Antibody variants against a MIP18 family-like domain-containing protein

Target, MIP18 family-like domain-containing protein: MNNENFSLEDRIISILKSIYDPEIPVDIYELGLIYDIKISGKKVKITMTLTTPNCPVVESLPLEVKEKVESIQEIKEVNVVLTFDPPWSREFMSEEARLELGFL

Starting antibody Fv, with heavy and light chains each numbered sequentially: VH: QVELVQSGAEVKKPGESLKISCKGSGYIFDEDLIGWVRQAPGKGLEWMGEIDPGDGSTEYSPSFQGQVTISADKSISTAYLQWSSLKASDTAMYYCARTTLPSRSMDYWGQGTLVTVSS VL: DIALTQPASVSGSPGQSITISCTGTSSDIDRGNRLSWYQQHPGKAPKLMIYEVNKRPSGVSNRFSGSKSGNTASLTISGLQAEDEADYYCSSAARVRARVVFGGGTKLTVL

The predicted pose of the binder on its target:
Amino acid sequence: MNNENFSLEDRIISILKSIYDPEIPVDIYELGLIYDIKISGKKVKITMTLTTPNCPVVESLPLEVKEKVESIQEIKEVNVVLTFDPPWSREFMSEEARLELGFL
Amino acid sequence: QVELVQSGAEVKKPGESLKISCKGSGYIFDEDLIGWVRQAPGKGLEWMGEIDPGDGSTEYSPSFQGQVTISADKSISTAYLQWSSLKASDTAMYYCARTTLPSRSMDYWGQGTLVTVSS
Amino acid sequence: DIALTQPASVSGSPGQSITISCTGTSSDIDRGNRLSWYQQHPGKAPKLMIYEVNKRPSGVSNRFSGSKSGNTASLTISGLQAEDEADYYCSSAARVRARVVFGGGTKLTVL
Repeated sequence: MNNENFSLEDRIISILKSIYDPEIPVDIYELGLIYDIKISGKKVKITMTLTTPNCPVVESLPLEVKEKVESIQEIKEVNVVLTFDPPWSREFMSEEARLELGFL
Repeated sequence: QVELVQSGAEVKKPGESLKISCKGSGYIFDEDLIGWVRQAPGKGLEWMGEIDPGDGSTEYSPSFQGQVTISADKSISTAYLQWSSLKASDTAMYYCARTTLPSRSMDYWGQGTLVTVSS
Repeated sequence: DIALTQPASVSGSPGQSITISCTGTSSDIDRGNRLSWYQQHPGKAPKLMIYEVNKRPSGVSNRFSGSKSGNTASLTISGLQAEDEADYYCSSAARVRARVVFGGGTKLTVL
């Protein structure tokens, strides 16, 4: 009942906005690293990328995403799929994030 | 080279079931999504939902949740749209389309399957 | 829910440029690059003309271009030709729960 403005979708997004890229000071959601979020019952599938395939957090960042989203009590399982097709580009950032970084 | 071929036109009565198909070729079928789009006569496009053939996961438009079933058989590169009980209001053209992330743009479309439901 | 508003019709003369607008709710278009444009001739399947706001698929004429400003996306057709007469749809998608939405469509008439 409480916080009916915060759907499960909104809570997942809020968690993703708390996770930051180690090189770019923008959260991974506004950075455009999250390609898709599917919610099926108590299971969540997150399709994501990294700014480059050679990113030093290639193993740790997807695990952080999995662990933090799984902390939501209603969620039983999170599957994080890492992809580089298509490769990330700066165009995937929100306009707000591009403004903050001076990439306009 | 990428091609989506749909099953042929159907003429049905209200209350009948129907399953129409969409067969993909020229790409690795389970690497992209398949979306379904309805267009009632003289009307615009309506997204119905999609399937990831790789793991069978689906998403439905709220307007179609519980009204249709989307499924796939990746072993034969085929997606399906299915009704358990057709209504006259289901009369429409139905398209399948290959859908790619992250934009969910639909870059290749089937030719359409016309479904006519009348008494 | 995402809602996309397009004008019902636009018209232009051969050789002119025309613009078709697509306006979303306050943050839908502005938050991402999940905006596409489709052309549909009568009796045919839609054809993808623009994806990711401003990108053209292979085989689409450079007379077609896309842009956005705030919550409004625009499809611009330069050098208007008779074969451009068709219905045009924008679409956008939510990142969560894949709520793809089409605009209501715009009929382009070439006079």

Every structure and binding outcome here is a prediction from a modeled interface, not a measurement.

How does the starting design respond to heavy D to T at position 55 together with light R to Y at position 95?

Result: The mutant greatly underperforms in silico, so the starting design remains the current lead. Heavy D55 forms a salt bridge with target K45, while light R95 rests against target Y29 and I34 and hydrogen-bonds to the backbone of target Y29 and I37. The mutant cannot be placed reliably, and neither edit can be blamed alone.

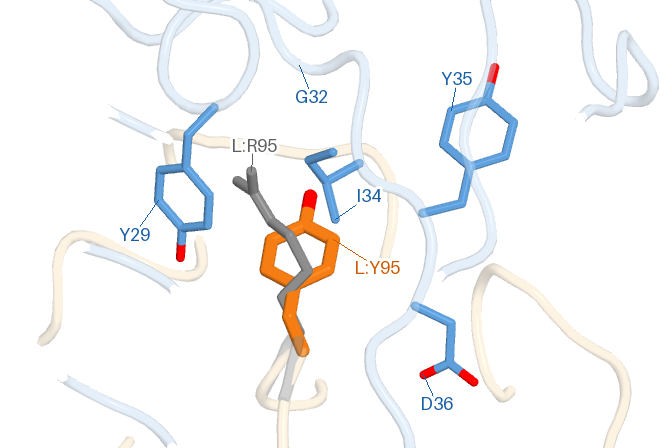
Light R to Y at position 95 near target Y29 and I34, with the old side chain gray, the new one orange and target residues blue. Here and below, any dashes link polar atoms that lie close in one sampled model; only those that persist from model to model count as bonds in the text.

What follows from light R to Y at position 97?

Result: The edit is computed to be highly unfavorable. Light R97 makes a salt bridge with target E9, touches target I39 and shares a backbone hydrogen bond with target I37. Tyrosine yields no dependable complex, perhaps because a rigid ring fits poorly where the backbones meet.

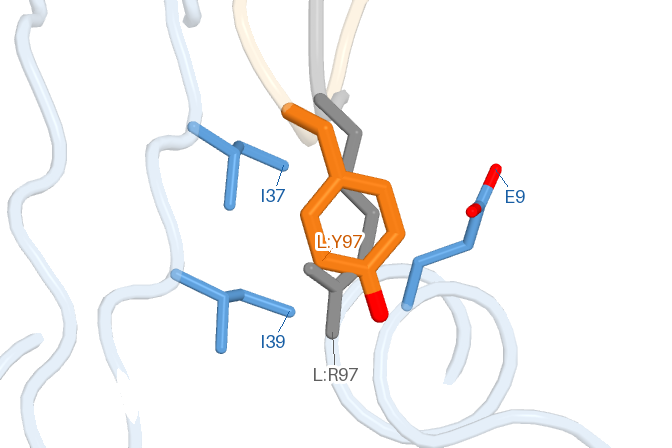
Light R to Y at position 97, with target E9, I37 and I39.

How does heavy L to W at position 101 fare?

Result: By the model, this mutant is far less likely to bind. Heavy L101, in CDR-H3, lies against target D36. The much larger tryptophan may lack room there, though its placement is too uncertain to tell.

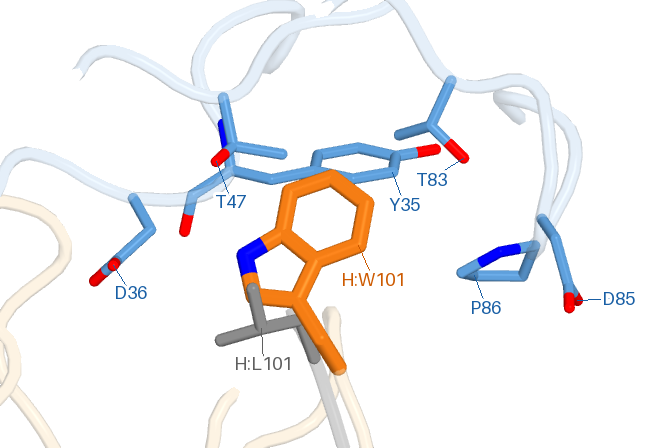
Heavy L to W at position 101, overlaid on the earlier pose beside target Y35, D36 and P86.

What does light R to Q at position 95 do?

Result: It is computed to be about neutral, and the current lead stays. Glutamine gives up the hydrogen bonds to target Y29 and I37 and only grazes target E9, I13 and Y29, while heavy E50 comes near the like-charged target D36. These contacts do not explain why the mutant holds level.

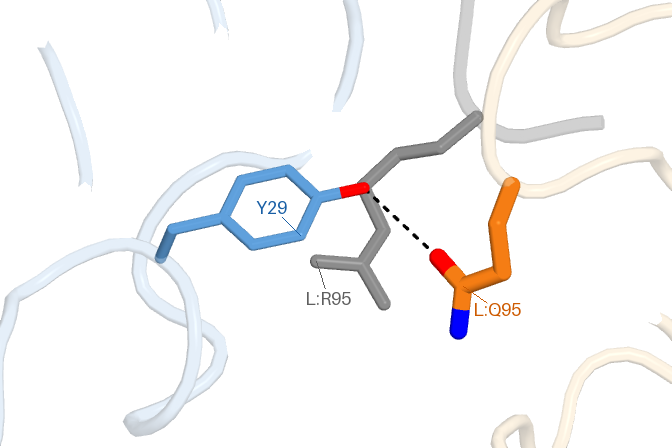
Light R to Q at position 95 near target Y29, with the old binder overlaid on the new pose.

And light R to I at position 95?

Result: This mutant outperforms in silico and becomes the current lead. Isoleucine loses the hydrogen bond to target Y29 but keeps the backbone bond to target I37, nestling against target Y29, D36 and I37. Neighboring light V96 also reaches target I39. A compact hydrophobic side chain appears to suit this partly nonpolar patch.

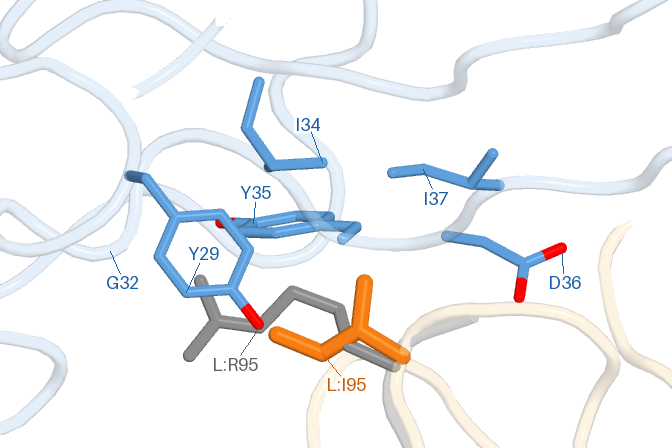
Light R to I at position 95, with target Y29, D36 and I37.

What is the effect of light V to M at position 96?

Result: Binding becomes much less likely, by the model. Light V96 sits between target helix residues E9 and I13 and target strand residues I37 and I39. Methionine gives no trustworthy arrangement, suggesting that it is too long for this niche.

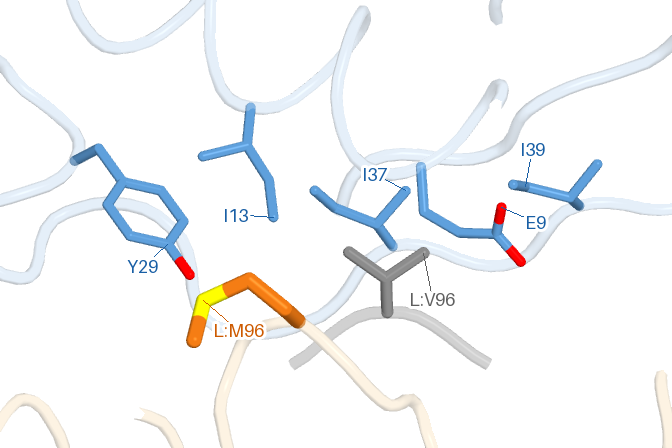
Light V to M at position 96, overlaid on the earlier pose among target E9, I13, I37 and I39.

What happens with heavy D to K at position 55 plus light R to S at position 34?

Result: The pair is computed to be strongly unfavorable, with no reliable placement. Lysine puts a positive charge where heavy D55 pairs with target K45, and serine may be too short to replace the hydrogen bond from light R34 to the target Y35 backbone. Either or both could be responsible.

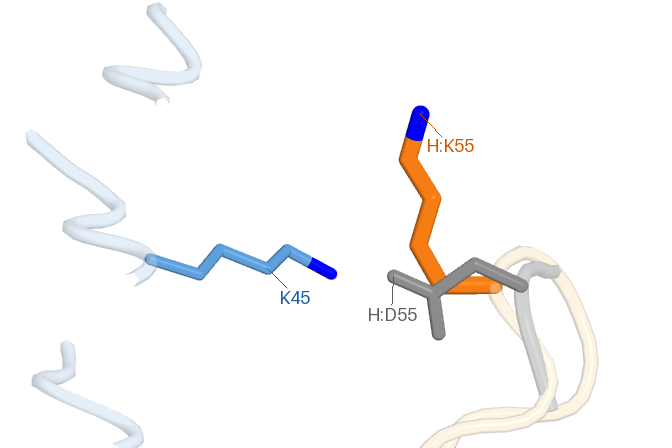
Heavy D to K at position 55, overlaid on the earlier pose beside target K45.

How does light R to N at position 97 compare with the current lead?

Result: It is computed to be favorable and is carried forward. The salt bridge to target E9 goes, but asparagine keeps the backbone bond to target I37 and adds a hydrogen bond to the target I39 backbone. Nearby packing rearranges, and heavy R104 is no longer close to the like-charged target K38. Fit along the strand seems to matter more here than charge pairing.

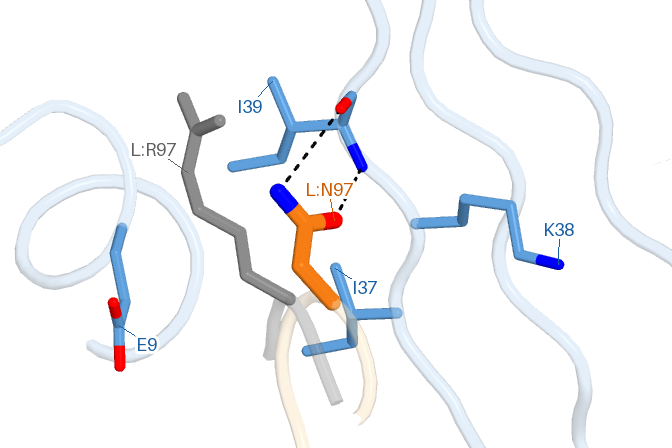
Light R to N at position 97, with target E9, I37, K38 and I39.

What about light V to K at position 96?

Result: The mutant underperforms severely in silico. Valine contacts target E9, I37 and I39, whereas lysine leaves the complex unresolved. Although target E9 offers an opposite charge, a long, charged side chain probably sits badly beside the target isoleucines.

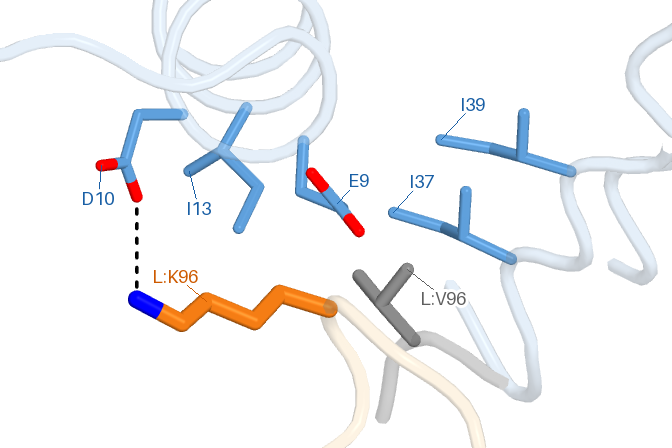
Light V to K at position 96, with target E9, I13, I37 and I39.

Where does light I to Y at position 95 leave the design?

Result: It is far less likely to bind, by the model. Light I95 lies against target Y29 and I34 while bonding to the target I37 backbone. No credible complex emerges with tyrosine, whose broad ring may crowd that pairing.

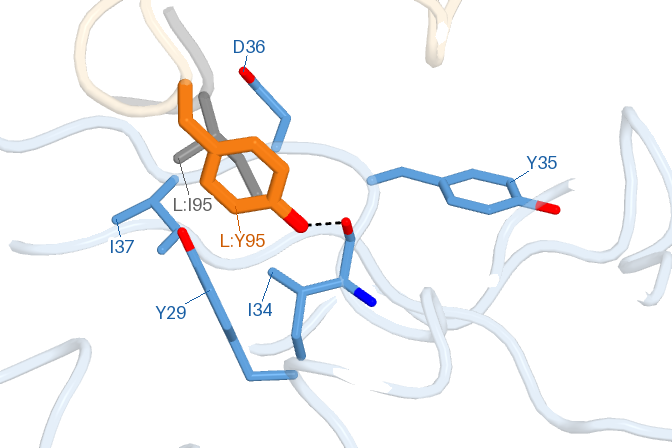
Light I to Y at position 95, with target Y29, I34 and I37.

What comes of heavy L to G at position 101 with heavy P to V at position 102?

Result: The mutant roughly ties in silico and is not kept. Glycine loses leucine's contacts with target Y35 and D36, and valine retains proline's contacts with target Y35 and P86 but not F92. The antibody shifts, breaking the salt bridges from heavy D52 and D55 to target K45. New contacts from light D30 to target S94 and E95 may compensate.

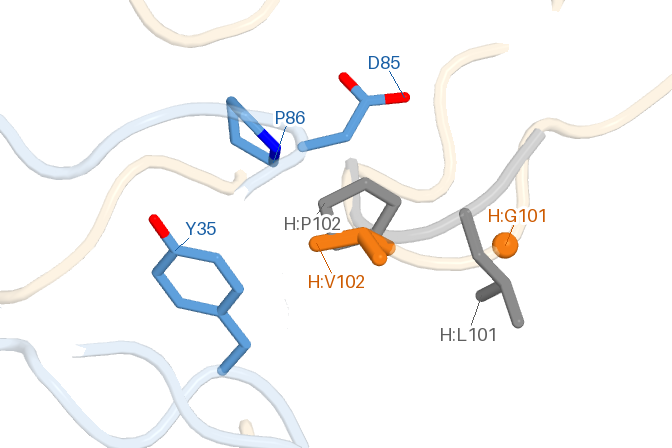
Heavy L to G at position 101 and P to V at position 102 near target Y35, D85 and P86, with the old binder overlaid on the new pose.

How does the model treat heavy E to N at position 31?

Result: Predicted binding is essentially unchanged, and the current lead stands. Heavy E31 lies near the similarly negative target D85, while asparagine makes no lasting contact. Any repulsion relieved is presumably weak.

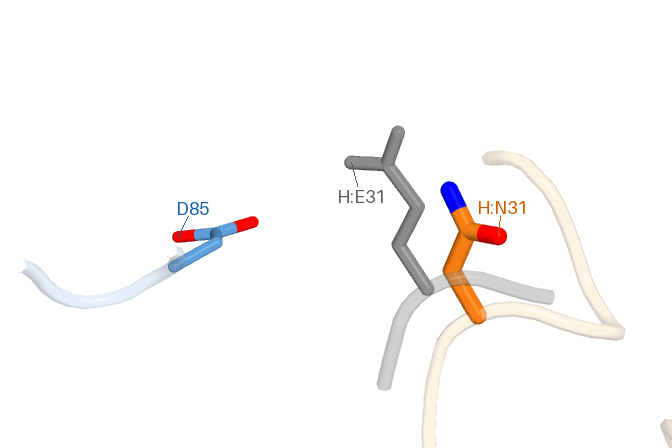
Heavy E to N at position 31, with target D85.

What does light V to I at position 96 bring?

Result: The edit is computed to be unfavorable. Isoleucine keeps valine's contacts with target E9, I37 and I39 and adds target I13, so contacts alone do not explain the decline. Together with methionine and lysine, it suggests a niche sized for valine.

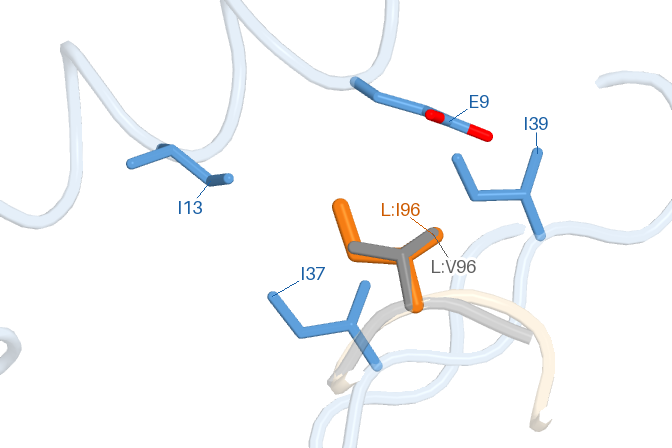
Light V to I at position 96, with target E9, I13, I37 and I39.

What if light R to V at position 34 accompanies light V to I at position 96?

Result: This mutant also underperforms the current lead in silico. Light V34 loses arginine's faint contact with target I34 and Y35, and light I96 touches target I13 but no longer target I39. Since the edit at light position 96 is unfavorable alone, the other edit's role is unclear.

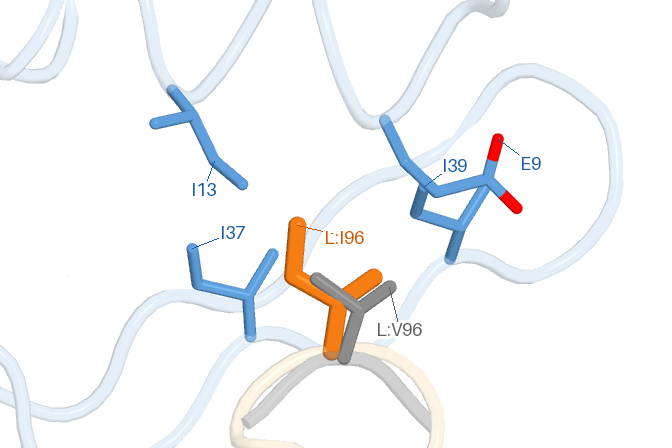
Light V to I at position 96 in the double mutant, with target E9, I13, I37 and I39.

How do light N to K at position 54 and light N to G at position 97 fare together?

Result: The mutant is more likely to bind, by the model, and both edits enter the current lead. Light position 54 has no stable target contact before or after. Glycine gives up asparagine's contacts with target I39 but preserves the backbone bond to target I37, while light I95 trades target I34 for D36. Glycine may help the loop settle against the strand, but neither edit is tested alone.

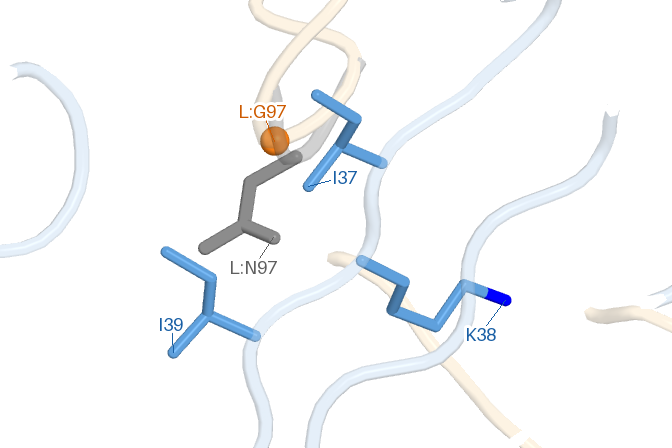
Light N to G at position 97, with target I37, K38 and I39.

What is the outcome of light N to I at position 33?

Result: It outperforms the current lead in silico and is kept. A hydrogen bond to the target E91 backbone gives way to contact with target F92, and light D30 is no longer near the like-charged target E95. A nonpolar side chain plausibly makes a good partner for the aromatic ring.

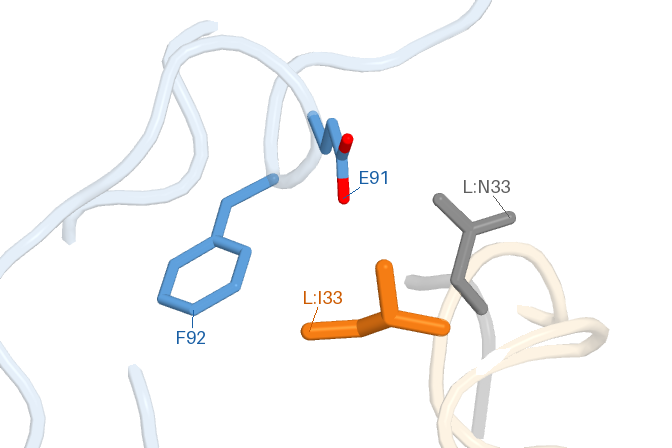
Light N to I at position 33, with target E91 and F92.

The best design overall carries light I33, K54, I95 and G97 with an unchanged heavy chain, and it far outperforms the start in silico.

Its sequence: VH: QVELVQSGAEVKKPGESLKISCKGSGYIFDEDLIGWVRQAPGKGLEWMGEIDPGDGSTEYSPSFQGQVTISADKSISTAYLQWSSLKASDTAMYYCARTTLPSRSMDYWGQGTLVTVSS VL: DIALTQPASVSGSPGQSITISCTGTSSDIDRGIRLSWYQQHPGKAPKLMIYEVKKRPSGVSNRFSGSKSGNTASLTISGLQAEDEADYYCSSAAIVGARVVFGGGTKLTVL

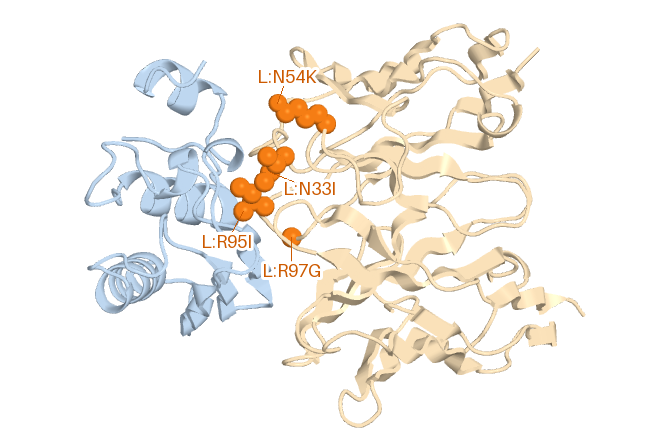
The whole final complex, with the target pale blue, the binder pale orange and side chains that differ from the start as orange spheres.

The predictions favor a binder whose CDR-L3 pairs backbone to backbone with target I37. That loop does best with isoleucine at light position 95 against target Y29, valine at light position 96 between the target helix and strand, and a small residue at light position 97, where a salt bridge is dispensable. They also favor a hydrophobic side chain at light position 33, which joins heavy P102 against target F92.

Around this core, the best model pairs heavy D52 and D55 with target K45, heavy R104 with target D36, light K55 with target E91 and light R99 with target E9, though no mutant isolates these pairs. The predictions argue against tyrosine at light position 95 or 97, side chains larger than valine at light position 96, and tryptophan at heavy position 101.